# Substitutions in a minibinder against a PadR-family domain

The target was a transcription regulator PadR N-terminal domain-containing protein from Bacilli.

Target sequence: MGKTNQFKKGVLELCVLYLLQNRDRYGYELTQKVDKYISLTEGALYPILRRLVKEGYCETYLKESSNGPARKYYKITSEGREYLTDLESEWTIFVKNVSLIKMEEDNEED

Starting binder sequence: HMSPKEREAEELFEKAKKLTAEQMRAYLEKGDDEIVDRVGYLAGKSHDEAVEAHKNGDYEKAIEILKGIIAWLEKLAAQR

Predicted starting complex, target first:
Amino acid sequence: MGKTNQFKKGVLELCVLYLLQNRDRYGYELTQKVDKYISLTEGALYPILRRLVKEGYCETYLKESSNGPARKYYKITSEGREYLTDLESEWTIFVKNVSLIKMEEDNEED
Amino acid sequence: HMSPKEREAEELFEKAKKLTAEQMRAYLEKGDDEIVDRVGYLAGKSHDEAVEAHKNGDYEKAIEILKGIIAWLEKLAAQR
């Protein structure tokens, strides 16, 4: 089995940071939003979230609410925004290069 | 004006909320991020599922979900 999980880990950091760039979100919310498009096992996002916090790309805070449970929210930092920009650039280049390889097969010279 | 089952569900929502906050605060003070994350995930999932059942008028299902998370939170509290 190729390392689909390792590929997903790099993409999952990008996905999380996209979801945090404009608003703070809690872990279960992030899991549900990513899982809508990329299948996740239960709790799969939390090691990624913990790493982003450890590296200083996100911060956390506890928010108590009158209409729901206390939740641990994630907030992107300025360092996280810089990291997001770098990740997005790398992803864009990666996708372009994969497309060029596909076109090599489609447009093979004769 | 609520039915008895609707009232029971509302009381359980409040109890689950209080227990969740208590456990998250306690384990945040201890620095145990894995337990905080586990509480947040399970309580959040249970809450959202119970809210959906409640919106659909399935108060028995909401009660079942809430009793499950409350029992788990109480066991966690007893282990501290």

All structures and binding outcomes here are computed predictions, with no affinity measurements behind them.

## 1. E14Y and E34W

Binder E14, in helix 1, grazed target S66, and E34, in helix 2, grazed target R50. The predicted effect of making both aromatic was negative. Y14 found no lasting partner and W34 only brushed R50, so the rings apparently offered nothing to offset the lost charges. The starting design remained the parent.

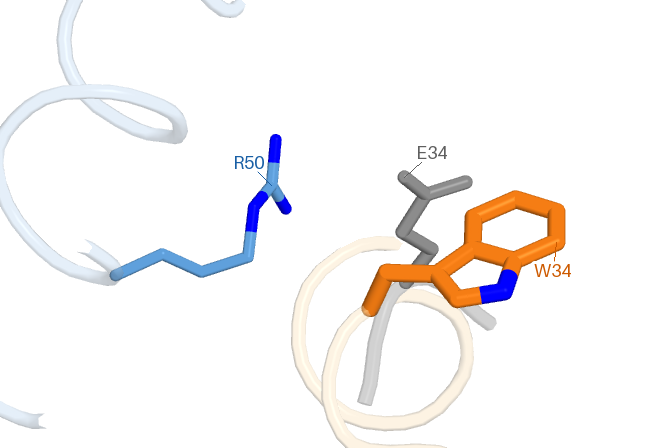
E34W beside target R50, with the old side chain in gray, the new one in orange and target residues in blue. Here and below, any dashes link polar atoms that lie close in one sampled model; a bond that most other predictions lack is treated as absent in the text.

## 2. E14Q and D37N

Both acids became amides: E14 near target S66, and D37 in helix 2, which lay against target Y46, formed salt bridges with R50 and K72, and hydrogen-bonded to Y74. Predicted affinity decreased. Q14 had no steady contact, while N37 kept Y46 and hydrogen-bonded to K72. Losing the salt bridges and the Y74 bond probably outweighed a new bond from binder K17 to the target's S65 backbone.

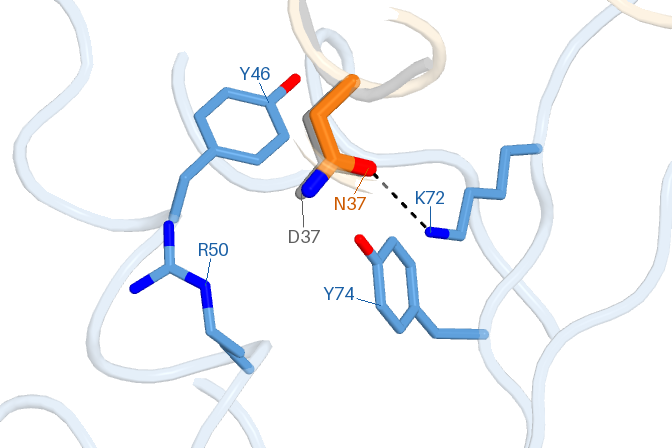
D37N with target Y46, R50, K72 and Y74.

## 3. A43V, G44Q and D48R

In binder helix 2, A43 skimmed target P69, G44 lightly touched Y28, P69 and R71, and D48 met Y28 and paired with R71. The variant was much less likely to bind, by the model, and had no reliable placement. Putting arginine opposite target R71 may have caused repulsion, but the trial did not separate the three substitutions.

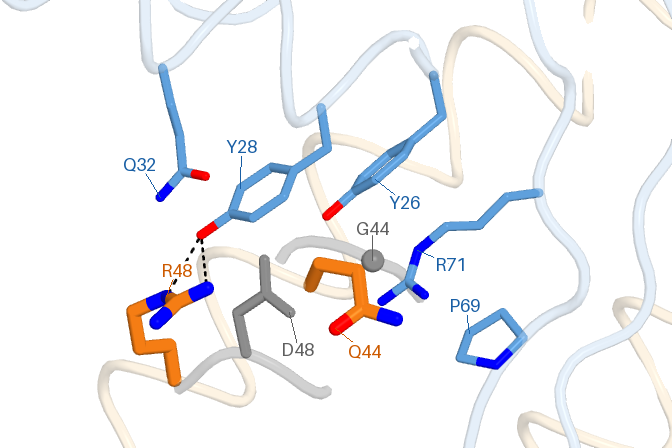
G44Q and D48R with target Y26, Y28, Q32, P69 and R71.

## 4. D37R

This trial reversed the charge of binder D37, the salt-bridge partner of target R50 and K72. Predicted binding was sharply reduced, and no dependable complex emerged. As the only substitution, D37R accounted for the loss, most likely by placing a long, positive side chain beside basic target residues.

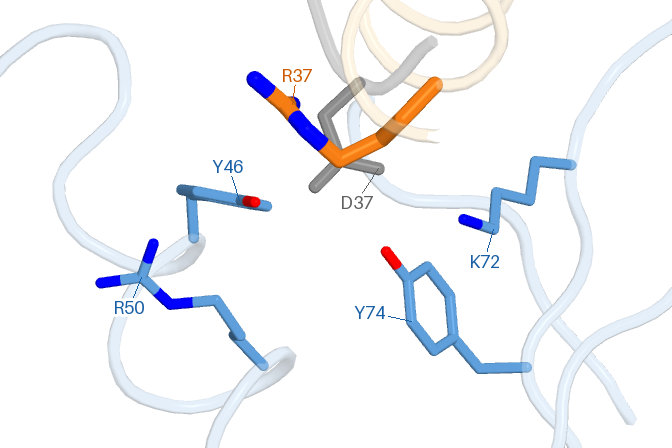
D37R with target Y46, R50, K72 and Y74.

## 5. R25Y and Y41E

Binder R25, in helix 1, formed a salt bridge with target E64, while Y41, in helix 2, rested on target Y28, E42 and Y46. Predicted binding was essentially unchanged, and the parent was retained. Y25 covered L62 and E64 and hydrogen-bonded to the latter, and binder H47 gained a bond to the target's N67 backbone. E41 kept Y46 but lost Y28 and sat near the like-charged E42, so gains and losses may have cancelled.

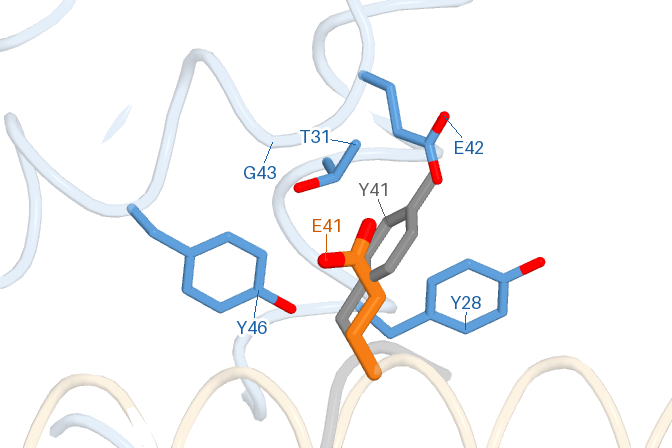
Y41E with target Y28, T31, E42, G43 and Y46.

## 6. T20I and V36S

Binder T20, in helix 1, leaned on target P69, and V36, in helix 2, just reached target K72. The pair was predicted to diminish binding. Both new residues kept those contacts. Binder M24 lost target A70, but binder K17, L28 and Y41 gained target S65, K72 and T31, respectively. These mixed changes did not explain the decline.

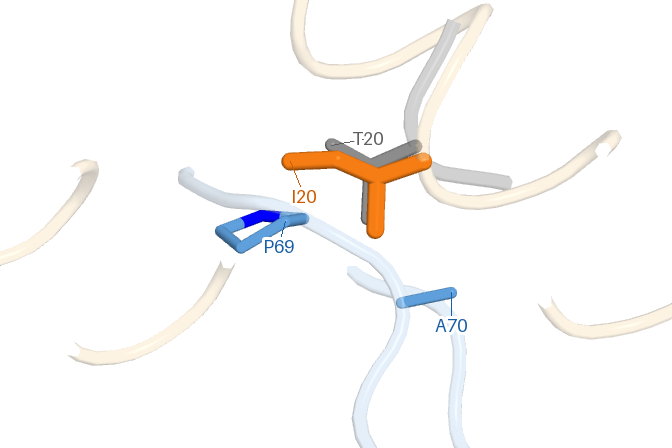
T20I with target P69 and A70.

## 7. Y41L and E60D

Binder Y41 contacted target Y28, E42 and Y46, whereas E60, in helix 3, had no regular target partner. Predicted affinity increased, and this variant became the parent. L41 retained the tyrosine's partners, D60 stayed out of the interface, and binder K45 gained a salt bridge with target E42. The smaller leucine may have made room for that pairing, although neither substitution was tested alone.

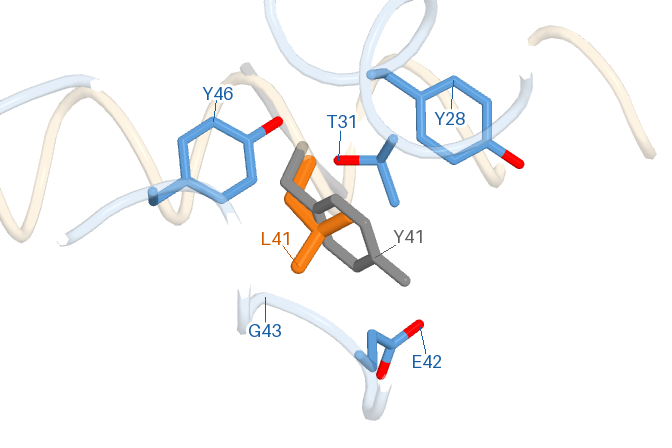
Y41L with target Y28, T31, E42, G43 and Y46.

## 8. G44Q

Binder G44, lacking a side chain, made only faint contact with target Y28, P69 and R71. Glutamine was predicted to boost binding and was carried forward. It nestled against Y26, Y28 and P69 and hydrogen-bonded to R71, apparently filling an empty space with a side chain suited to both the rings and the polar group. This suggested that the loss in trial 3 had owed more to A43V or D48R.

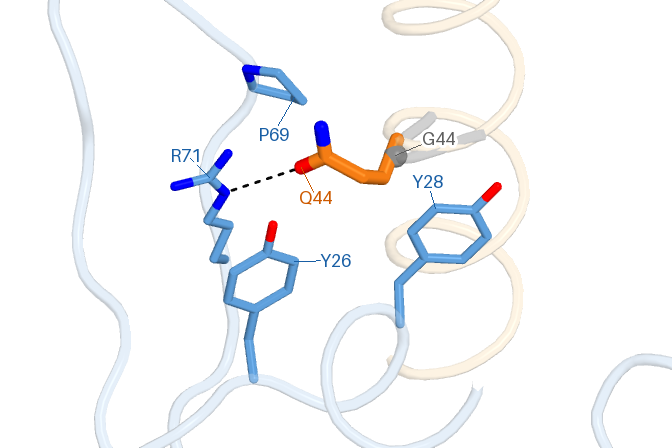
G44Q with target Y26, Y28, P69 and R71.

## 9. T20F, R25K and V36E

In the parent, binder T20 met target P69, R25 paired with E64, and V36 lay against K72. The predicted effect was strongly negative, and the model could not place the binder with confidence. Phenylalanine may have been too bulky beside P69, but without a trustworthy structure the cause stayed open.

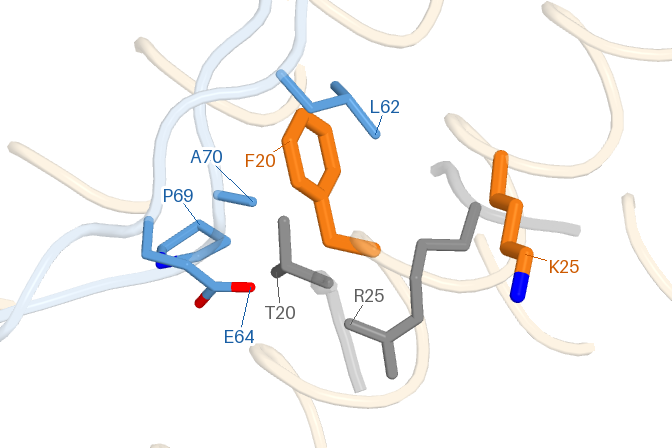
T20F and R25K with target L62, E64, P69 and A70.

## 10. L28I, L41Y and D48N

Binder L28, in helix 1, now only skimmed target L62. L41 touched target Y28, E42 and Y46, and D48 had just a glancing contact with target Y28. Predicted binding was improved, and all three substitutions entered the parent.

I28 sat more firmly on L62, the restored Y41 kept the leucine's partners, and N48 remained peripheral. Binder H47 lost a bond to the target's N67 backbone. Closer hydrophobic contact at L62 was a plausible reason for the gain, though no substitution was isolated.

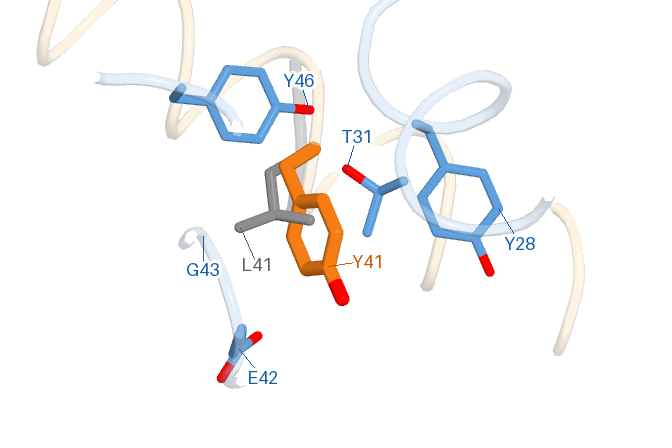
L41Y with target Y28, T31, E42, G43 and Y46.

## 11. E34D and Y41R

Binder E34 now rested against target R50, and Y41 spanned target Y28, E42 and Y46. The variant was less likely to bind, by the model. The shorter D34 scarcely reached R50, and R41 formed a salt bridge with E42 and kept Y46 but gave up Y28. Binder D37 also lost its bond to target Y74. The new charge pair seemingly could not repay these losses.

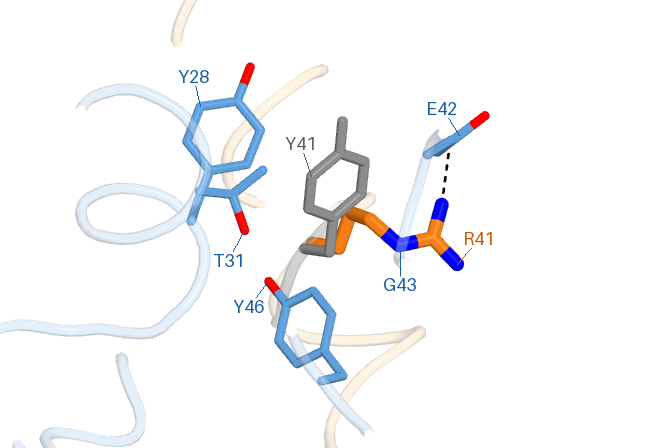
Y41R with target Y28, T31, E42, G43 and Y46.

## 12. M24F, Q44L and N48Y

Binder M24, in helix 1, covered target L62 and A70. Q44 touched target Y26, Y28 and P69 and bonded to R71, while N48 brushed Y28. Predicted affinity decreased steeply.

F24 and L44 kept their neighbours, Y48 hydrogen-bonded to Y26 and R71, and the binder gained contacts with target S65, N67 and P69. However, leucine could not hydrogen-bond to R71, and binder D37 lost target Y74. Those polar losses may have mattered, but the contacts did not account for so large a drop.

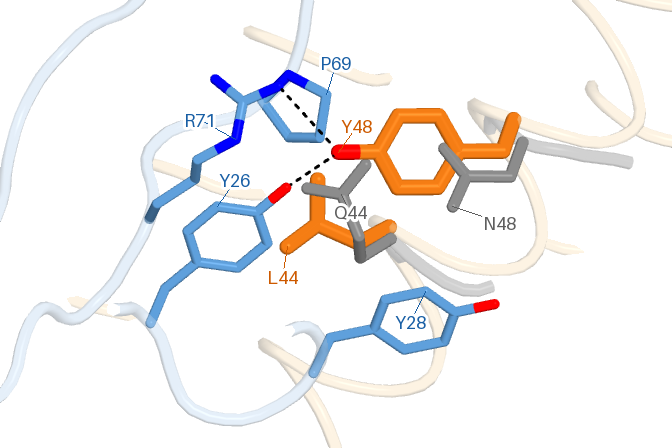
Q44L and N48Y with target Y26, Y28, P69 and R71.

## 13. E34K and V36Y

Binder E34 lay against target R50, and V36 made slight contact with target K72. The predicted effect was markedly negative. Y36 settled onto K72, but K34 only grazed R50, and the bond from binder D37 to target Y74 disappeared. Extra positive charge and bulk near D37 may have disturbed its hold on this basic patch.

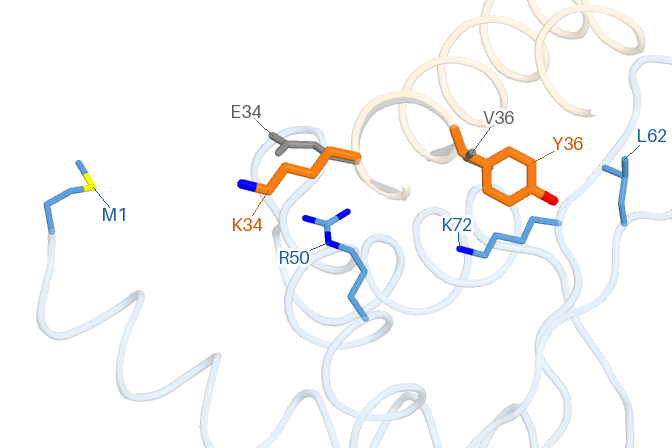
V36Y and E34K with target M1, R50, L62 and K72.

## 14. M24E and D33E

Binder M24 sat on target L62 and A70, while D33, in helix 2, lightly touched target R50 and K72. Predicted binding was greatly reduced. E24 largely withdrew from its partners, E33 brushed only R50, and binder D37 lost target Y74. A carboxylate probably suited the nonpolar L62 and A70 surface poorly, and new contacts with target S65, N67 and P69 did not compensate.

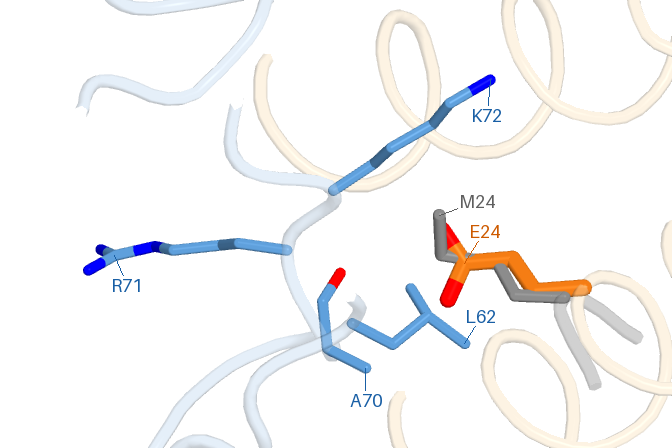
M24E with target L62, A70, R71 and K72.

## 15. M24D, D37M and Q44R

These substitutions replaced binder M24 on target L62 and A70, D37 among Y46, R50, K72 and Y74, and Q44 beside Y26, Y28, P69 and R71. They were predicted to diminish binding severely, and no credible binding mode was found. Each was a plausible mismatch: an acid on a nonpolar surface, a neutral chain in place of salt bridges, and an arginine facing another arginine.

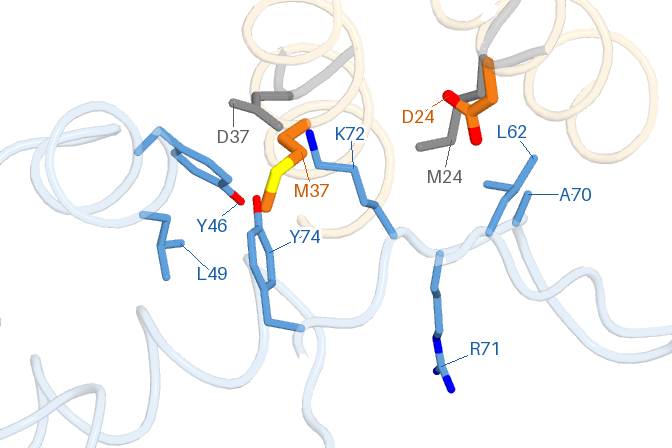
D37M and M24D, laid onto the parent's pose, with target Y46, L49, L62, A70, R71, K72 and Y74.

## 16. E34M, Y41L and K45H

Along helix 2, binder E34 touched target R50, Y41 touched Y28, E42 and Y46, and K45 touched Y28. The variant was far less likely to bind, by the model.

The binder shifted: M34 moved to E42 and Y46, L41 kept only Y28, and H45 lost steady contact. Binder K17 left the target's S66 and G68 and took over the E64 salt bridge from R25. Y41L had been part of a predicted gain in trial 7, so the other substitutions or the changed parent probably contributed to this loss.

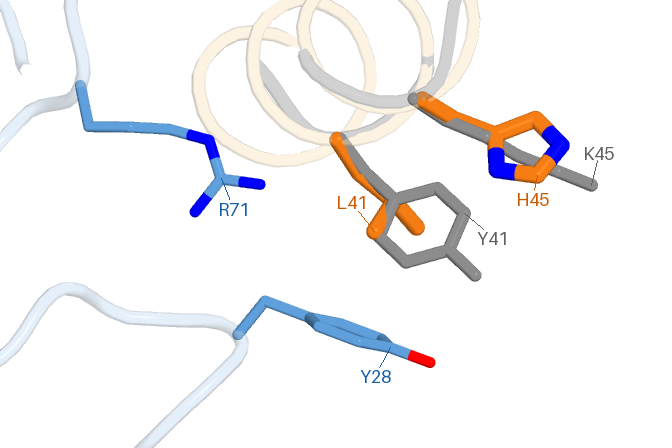
Y41L and K45H with target Y28 and R71, the parent laid onto the variant's pose.

## 17. D37I, A43F and H47Y

Binder D37 engaged target Y46, R50, K72 and Y74, while A43 grazed target P69 and H47, also in helix 2, leaned on it. Predicted affinity decreased heavily, leaving the binder's position uncertain. Isoleucine could not supply the aspartate's polar bonds, and the larger rings may also have crowded P69.

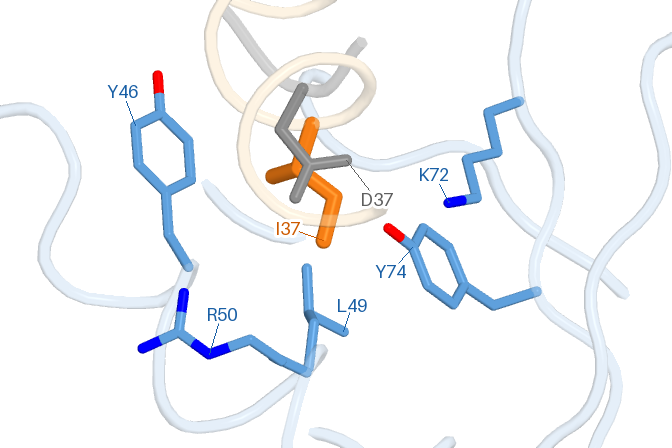
D37I with target Y46, L49, R50, K72 and Y74.

## 18. K17E

Binder K17, in helix 1, hydrogen-bonded to the backbone of target S66 and lay along G68. Reversing its charge left predicted binding about the same, so the parent stood. E17 also bonded to the S66 backbone and touched S66 and G68, suggesting that this uncharged stretch of loop accepted either charge.

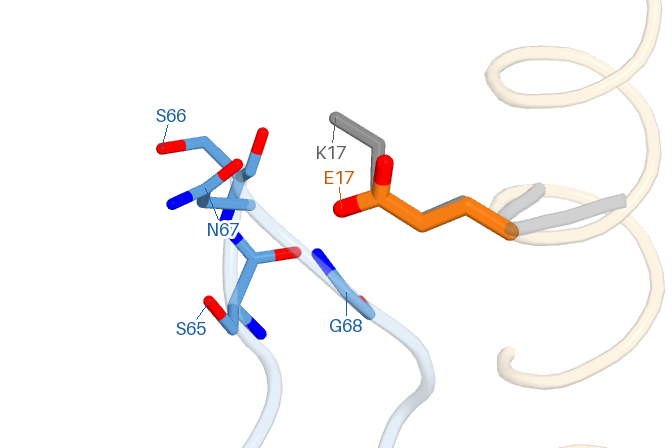
K17E with target S65, S66, N67 and G68.

## 19. M24I, D37Q and K45V

Binder M24 contacted target L62 and A70, D37 held Y46, R50, K72 and Y74, and K45 rested on Y28. The predicted effect was strongly negative, with no convincing arrangement of the complex. Losing the charge at position 37 was the likeliest cause, given the earlier trials, although the branched residues at 24 and 45 may have added to it.

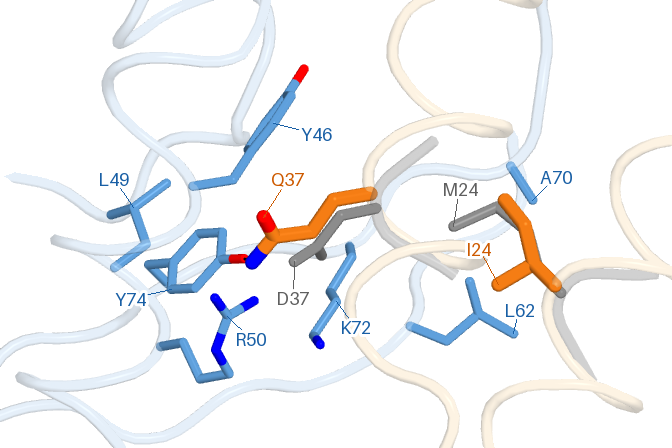
D37Q and M24I with target Y46, L49, R50, L62, A70, K72 and Y74.

## The final design and what the predictions favored

The best design came from trial 10 and differed from the start by L28I, G44Q, D48N and E60D. Its predicted binding was greatly improved over the start, and its interface was modelled with confidence.

Final binder sequence: HMSPKEREAEELFEKAKKLTAEQMRAYIEKGDDEIVDRVGYLAQKSHNEAVEAHKNGDYDKAIEILKGIIAWLEKLAAQR

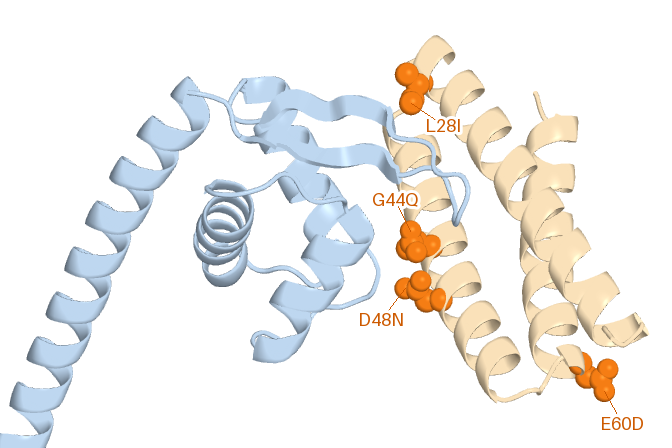
The final complex, with the target in pale blue, the binder in pale orange and side chains that differ from the start as orange spheres.

Above all, the predictions favored aspartate at binder position 37, facing target Y46, R50, K72 and Y74, with E34 nearby on R50. Every variant that replaced either fared worse, although only D37R was tested alone. Glutamine at 44 gave the one isolated gain, combining contact with target Y26, Y28 and P69 with a hydrogen bond to R71. At 41, both tyrosine and leucine could span target Y28, E42 and Y46, with binder K45 alongside on Y28.

In helix 1, the favored design set nonpolar M24 and I28 against target L62, with M24 also on A70. Binder A21 and R25 met target E64, while T20 and helix 2's H47 touched P69. Position 17 accepted lysine or glutamate at the target's S66 backbone.

The predictions argued against positive charge facing target R50, K72 or R71, acids at binder position 24, and bulky additions around target P69, though most of that evidence came from combined substitutions. They favored preserving the polar bonds of binder D37 and Q44 over adding contacts at the edge of the interface.